Minibinder edits against a minor tail protein

The site on this minor tail protein mixes exposed aromatic rings with flexible charged side chains. A binder has to cover the rings while offering partners to polar groups that would otherwise be well served by water.

The target sequence is: MTTVKQHKRSYANYLGSLGGTPEEPKNTVAPSITGTAQVGGTLTSNGGTWTGRPTPNLSRVWSAGGVVIVGATGLTYDPIVGDIGKTITVSVTGYSHEGRVTVTSIATTAVIGAE

The starting binder, three helices in 87 residues, is: MSEKEMRKLIKRVFLEVLKEMEEEGGFFNGDEPMSEEEKKEFKEEMTRRVMAKLKEILGGNISKEELEIIRMHLASYYQTMEENYWQ

Computed backbone of the complex, before any changes:
């Protein structure tokens, strides 16, 4: 059964209620990295588990040796020769209009060269 | 300005603009759900108005960091409307 009046309700009043208590994003299971830290390999991020109201969106940035890798924001990262000897982390940000929180993964082992 | 202060400002401005647009009746003048094209036009106009008001309040310059925060909050509000109201 469809609610007949939903299209005439004020969006502003609706957003004010949100059907529950607003809640800032919170990370409950840390982000992590899988895959092999090796030139020619692929590292894959897992964003972890998040709570919040509304449900947070996730974004990410990769770092090598603690230094942000400019432009590396995808779900995966392919280590390059310049990464050899450095560990890799991913910083995942959970965000909504109620706030944002950034959590950094445990580092991989140091990147090794291609076999 | 702190991110907490920015969040409160964005919420206030967003709801104010939304109420103004509702009173105008354009995007909200019918019983039928918005089409995908209408949602896109709504988001573009809403964003334009919110940015204009925020620019006025913040004294003309919005930093790259502030702009990113504003864009993230707007996207979250639109997602909330999509999930809970535009169904």
């Amino acid at each position: 059964m469809t609610t007949v009046k939903q299209h005439k309700r004020s969006y502003a009043n609706y957003l004010g209620s949100l059907g529950g208590t607003p809640e800032e994003p919170k990370n409950t299971v840390a982000p992590s990295i899988t895959g092999t830290a090796q030139v020619g390999g692929t590292l894959t991020s897992n964003g972890g588990t998040w709570t919040g109201r509304p449900t947070p969106n996730l974004s990410r940035v990769w770092s090598a040796g603690g230094v942000v890798i400019v432009g590396a924001t995808g779900l995966t990262y392919d280590p390059i020769v310049g990464d050899i000897g450095k560990t890799i982390t991913v910083s995942v940000t959970g965000y909504s209009h109620e706030g944002r929180v950034t959590v950094t993964s445990i580092a991989t082992t140091a990147v090794i060269g291609a076999e | 300005m702190s991110e907490k202060e920015m969040r409160k400002l964005i919420k206030r401005v967003f709801l104010e603009v939304l109420k103004e647009m509702e009173e105008e009746g354009g995007f909200f003048n019918g019983d039928e759900p918005m089409s995908e094209e209408e949602k896109k036009e709504f988001k573009e106009e809403m964003t334009r108005r919110v940015m204009a008001k925020l620019k006025e309040i913040l004294g003309g310059n919005i930093s790259k960091e502030e702009l990113e925060i504003i864009r993230m909050h707007l996207a979250s509000y639109y997602q909330t409307m999509e999930e809970n109201y535009w169904q």

All structures and binding outcomes here come from computation rather than experiment. Each variant is compared with the baseline, the best design up to that point. Residues are the binder's unless marked as the target's.

Given Phe14Val, the variant is expected to equal the baseline. The starting design has no reliable pose, and the smaller helix 1 side chain finds no consistent target contact. The edit is dropped.

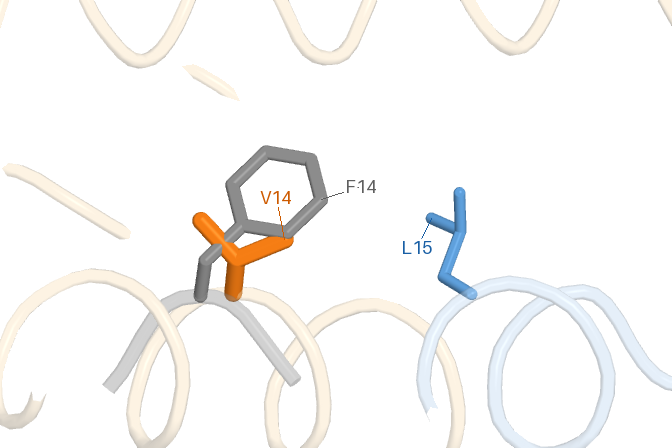
Phe14Val near target Leu15, with the old side chain gray, the new one orange and target residues blue. In every panel, a dashed line is a polar contact in that particular model; the text goes by what most predictions agree on, which may be fewer bonds.

Where Tyr77Gln is made, predicted affinity climbs, and this becomes the baseline. The binder now has a defined pose, with Gln77 on helix 3 hydrogen bonding to target Tyr14 and resting against target His97. A slimmer, flexible amide may fit between these rings better than tyrosine.

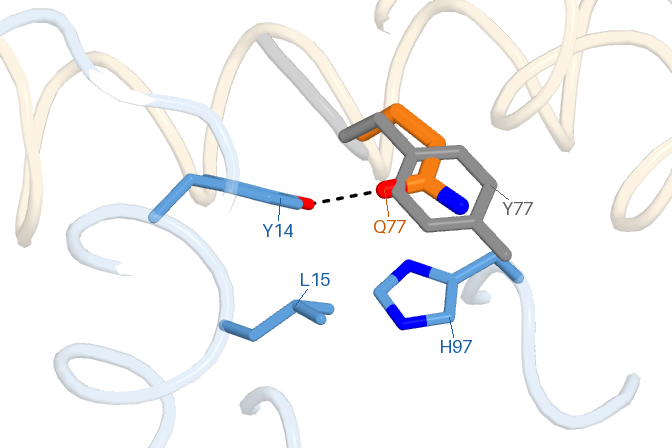
Tyr77Gln with target Tyr14, Leu15 and His97.

With Gly30Tyr+Pro33Glu+His73Asn, modelled binding appears unaffected. Loop position 30 goes from grazing target Arg9 to grazing target Lys5, Gln6 and His7, while Asn73 still lies against target His97. Target Arg9 loses its hydrogen bond to the position 33 backbone and its salt bridge to Glu38. The baseline stays.

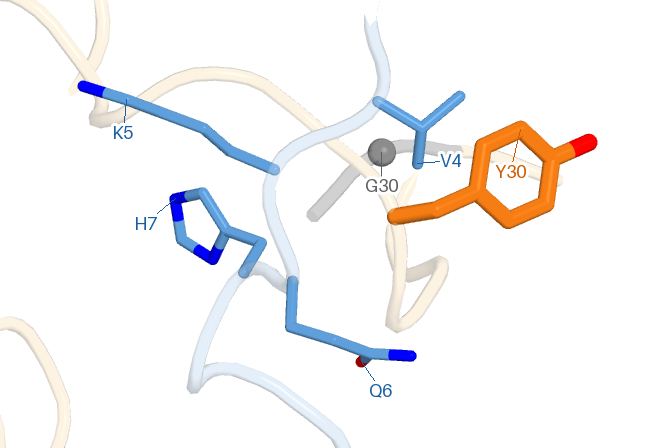
Gly30Tyr with target Val4, Lys5, Gln6 and His7.

The Met34Trp variant is unchanged in predicted binding and is set aside. Either loop side chain packs against target Arg9. Elsewhere, Leu15 leaves target Tyr11, Glu65 loses its salt bridge to target Arg100, and Tyr85 loses its hydrogen bond to the target Arg9 backbone.

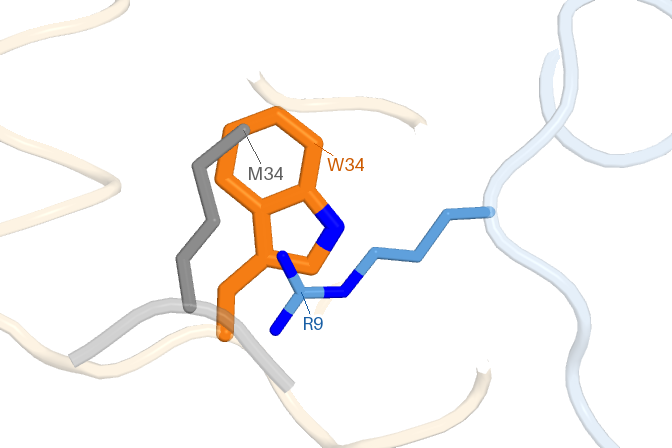
Met34Trp with target Arg9.

Leu15Ala+Phe27Leu+Glu65Gln is expected to match the baseline, which remains in place. Ala15 still touches target Tyr11, and Leu27 keeps the backbone hydrogen bond to target Arg9, which needs no particular side chain. Neutral Gln65 gives up the salt bridge to target Arg100 with no net cost in this combination.

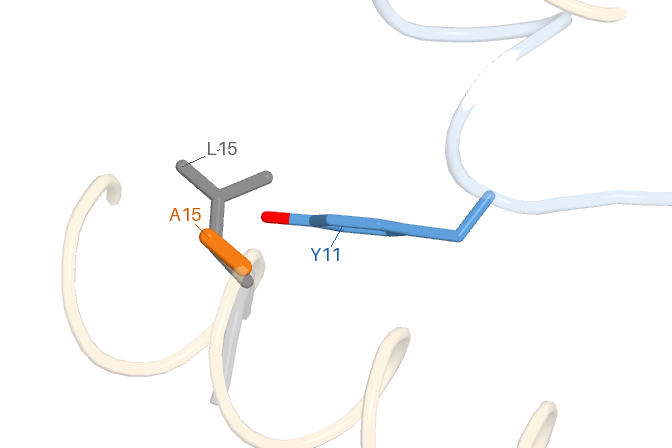
Leu15Ala with target Tyr11.

With Met81Arg, computed affinity slips, and the edit is rejected. Met81 on helix 3 lies against target Tyr14, whereas the arginine variant has no dependable pose. A charge is probably hard to accommodate in this nonpolar contact.

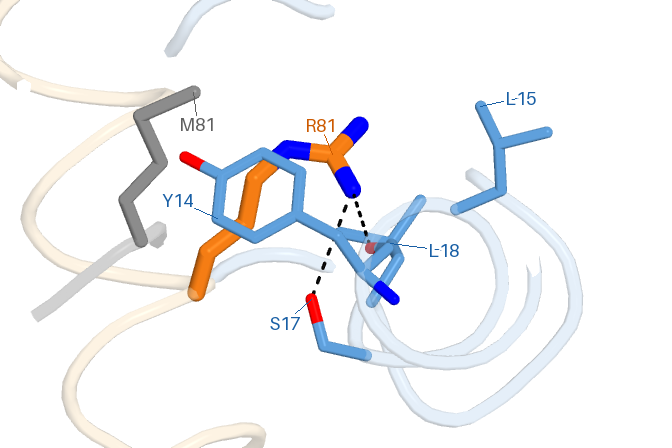
Met81Arg with target Tyr14, Leu15, Ser17 and Leu18.

In the presence of Gly30Tyr alone, predicted binding holds level. The ring packs against target Lys5 and His7, but Pro33 and Glu38 lose their polar contacts with target Arg9. Gain and loss may cancel, and Gly30 stays.

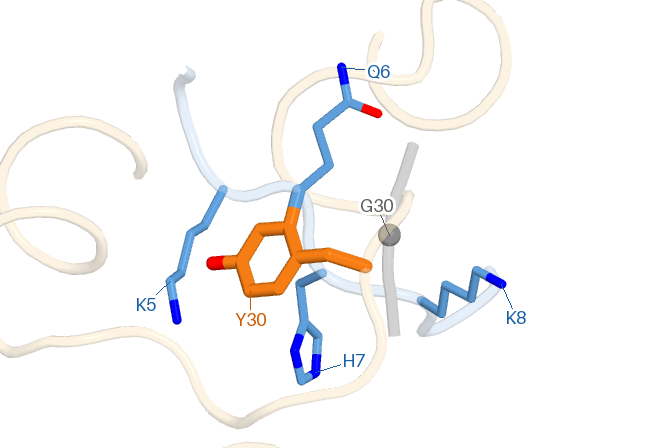
Gly30Tyr with target Lys5, Gln6, His7 and Lys8.

The Phe28Ser variant shows essentially the same modelled binding and is not kept. Serine loses the loop phenylalanine's packing on target Arg9, as do the Glu32 and Pro33 backbones their hydrogen bonds to it. The contacts do not explain why this is tolerated.

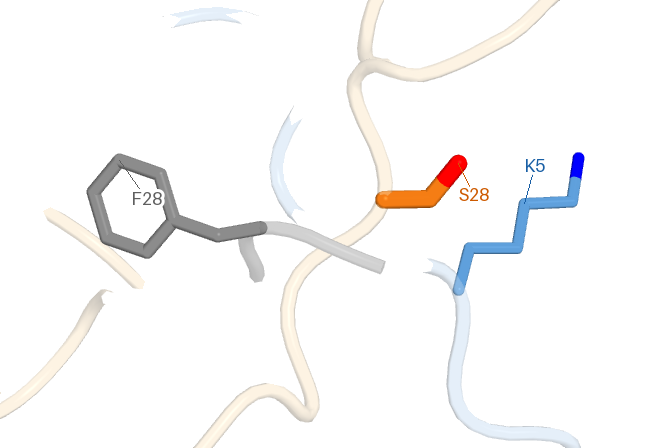
Phe28Ser near target Lys5, with the old binder overlaid on the new pose.

Given Arg7Phe, the variant is expected to surpass the baseline by a wide margin, and it takes over. Arg7 on helix 1 touches target Glu98 and Gly99; phenylalanine spreads across target His97 through Arg100. A flat, uncharged ring plausibly covers this turn better and avoids repelling target Arg100. Lys4 also gains a salt bridge to target Glu24, while His73 and Gln79 gain hydrogen bonds to the target His97 backbone and target Asn57, respectively. Met34 loses touch with target Arg9.

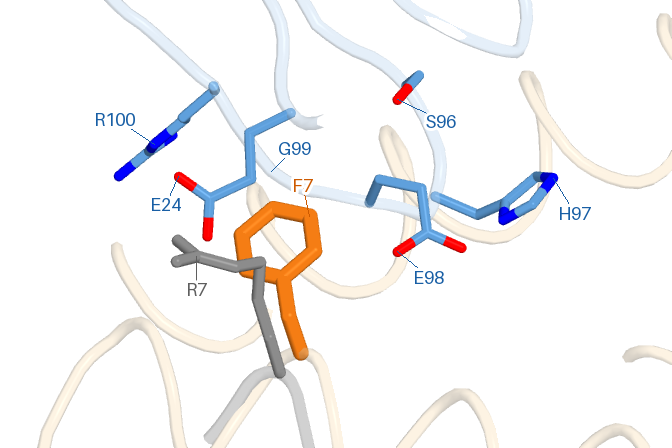
Arg7Phe with target Glu24 and Ser96 through Arg100.

Where Met81Ile is made, predicted affinity is preserved. Met81 has no persistent contact in this baseline, while isoleucine reaches target Tyr14. Unlike the earlier arginine, another nonpolar residue seems acceptable, but it brings no advantage and is not adopted.

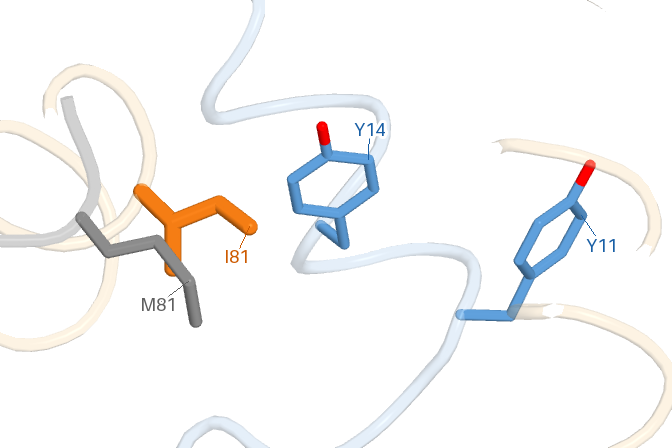
Met81Ile with target Tyr11 and Tyr14.

With Leu18Val+Met34Trp+Ile69Ala, modelled binding appears enhanced, and all three edits enter the baseline. Val18 on helix 1 sits more firmly on target Tyr11, Trp34 restores packing on target Arg9, and Ala69 on helix 3 largely withdraws from target Arg100. Asn84 also reaches target Leu18. The gain cannot be assigned to one edit, and Met34Trp alone was neutral earlier.

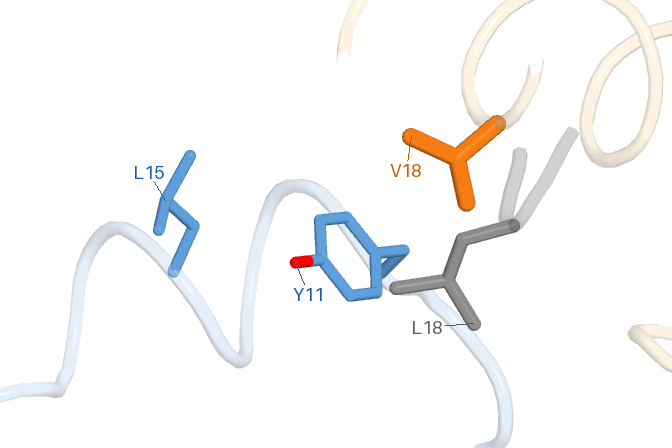
Leu18Val with target Tyr11 and Leu15.

The Trp34Gln variant is predicted to be impaired, so tryptophan stays. Glutamine leaves target Arg9, the Phe27 and Glu32 backbones lose their hydrogen bonds to it, and Phe28 leaves target Tyr11. A large nonpolar side chain, whether tryptophan or the earlier methionine, may help hold this loop around the arginine.

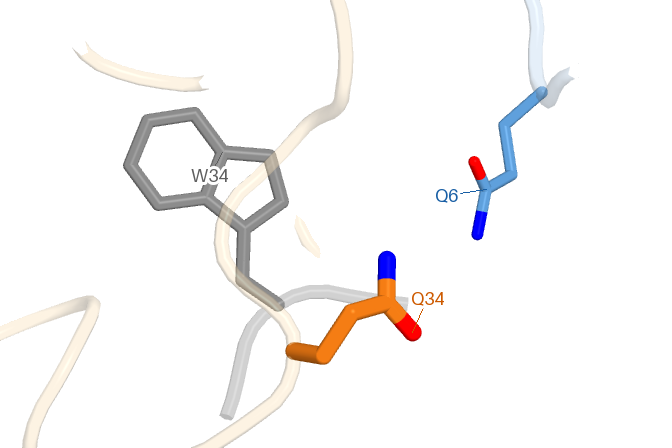
Trp34Gln near target Gln6, with the old binder overlaid on the new pose.

Given Glu22Val, the variant should bind about as well as the baseline, by prediction, and is passed over. Glu22 on helix 1 hydrogen bonds to target Ser10 and the backbone of target Tyr11 and Ala12. Valine keeps only the packing on target Tyr11. New contacts, Val18 with target Tyr14 and Asn84 with target Ser17, may compensate.

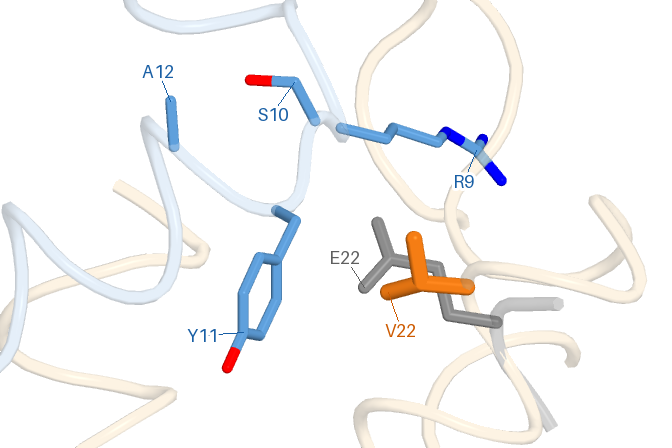
Glu22Val with target Arg9, Ser10, Tyr11 and Ala12.

With Glu65Asp, computed affinity rises, and the edit is carried forward. Glu65 on helix 3 now only brushes target Arg100, whereas aspartate forms a salt bridge. The shorter side chain probably places the charge better in this pose. The earlier tolerance of Gln65 suggests that the bridge's value depends on its surroundings.

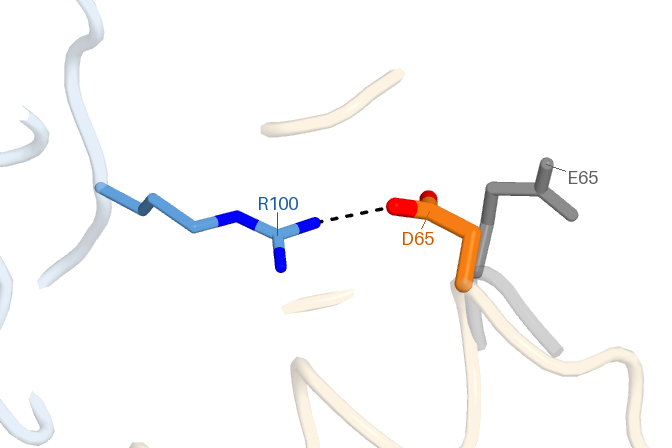
Glu65Asp with target Arg100.

In the presence of Glu32Trp, predicted binding appears unaffected, and Glu32 is retained. Position 32 trades its backbone hydrogen bond to target Arg9 for packing on target Lys5, Gln6 and Arg9 and a hydrogen bond to the target Lys8 backbone. Meanwhile Asn84 and Tyr85 lose some packing, so contacts seem merely redistributed.

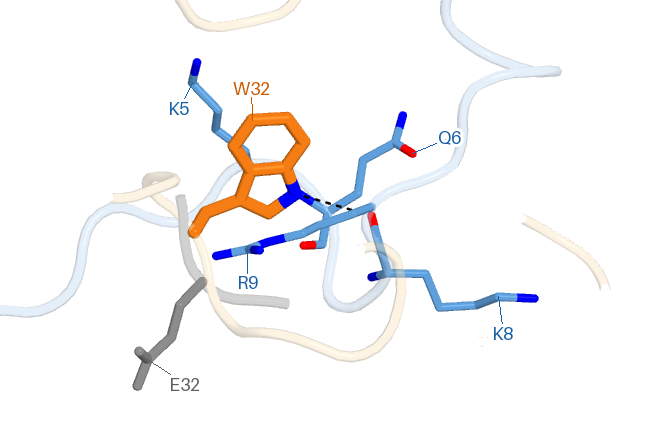
Glu32Trp with target Lys5, Gln6, Lys8 and Arg9.

The Arg48Lys variant is unchanged in modelled binding and is left out. This helix 2 edit conserves charge, and neither side chain engages the target.

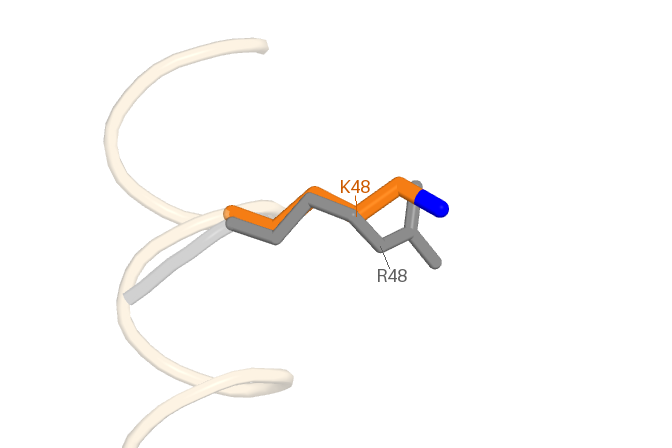
Arg48Lys, with no target residue close enough to draw.

Given Ser76Gly, the variant is expected to fall far short of the baseline and is discarded. Ser76 nestles against target Ser96 and His97 and hydrogen bonds to the latter's backbone. Glycine barely reaches them, and the links from Asp65 to target Arg100 and Gln79 to target Asn57 also vanish. Losing the hydroxyl and making helix 3 more flexible could both contribute.

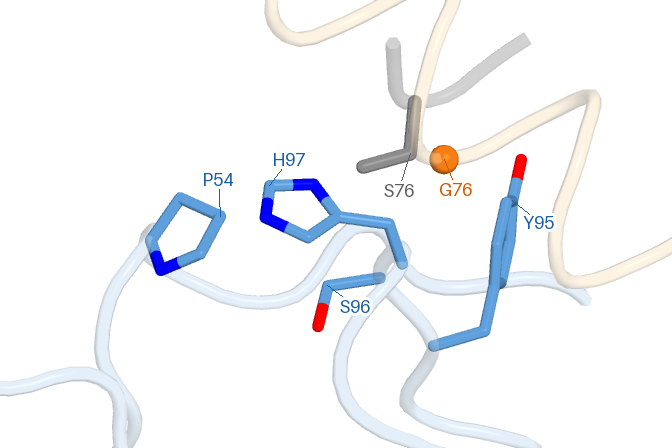
Ser76Gly with target Pro54, Tyr95, Ser96 and His97.

Where Asn84Gly is made, predicted affinity is maintained, and the baseline stands. Asn84, near the end of helix 3, packs on target Tyr14 and Leu18, while glycine only skims the surface. Tyr85 gains contacts with target Tyr11 and Tyr14, perhaps offsetting the loss.

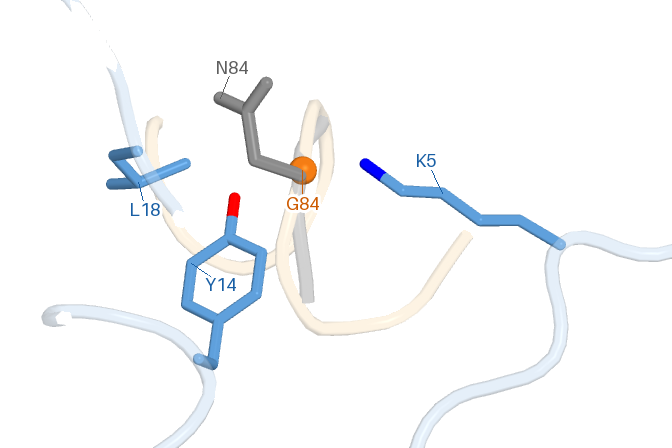
Asn84Gly with target Lys5, Tyr14 and Leu18.

The best design overall carries Arg7Phe+Leu18Val+Met34Trp+Glu65Asp+Ile69Ala+Tyr77Gln. It has a confidently modelled interface and is predicted to bind far better than the start.

Its sequence is: MSEKEMFKLIKRVFLEVVKEMEEEGGFFNGDEPWSEEEKKEFKEEMTRRVMAKLKEILGGNISKDELEAIRMHLASQYQTMEENYWQ

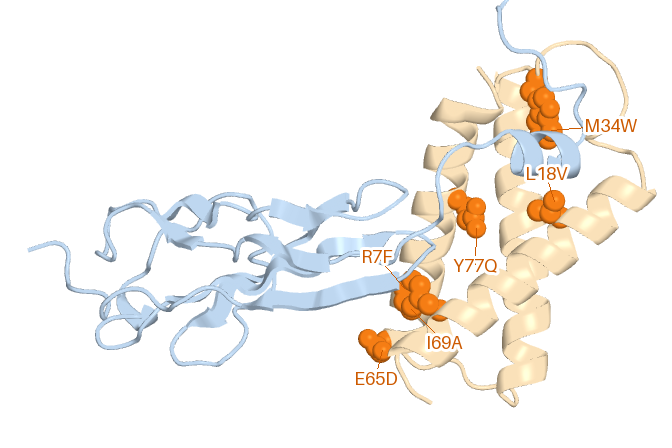
The final complex, with the target pale blue, the binder pale orange and side chains that differ from the start as orange spheres.

The predictions favor a binder that closely fits the turn from target Ser96 to Arg100. That means an aromatic ring at binder position 7, a small hydrogen-bonding serine at 76, glutamine at 77 beside target His97, and aspartate at 65 facing target Arg100. On the other side of the site, they favor a large nonpolar residue at 34 against target Arg9, with the loop backbone available for hydrogen bonds. Nonpolar residues at 18 and 81 cover target Tyr11, although Val18, like Ala69, is supported only in combination.

The predictions argue against glycine at 76, arginine at 81, glutamine at 34, and a return to Arg7 or Tyr77. Adding aromatic bulk at 30 or 32 to reach the target's N-terminal segment makes new contacts but yields no predicted gain.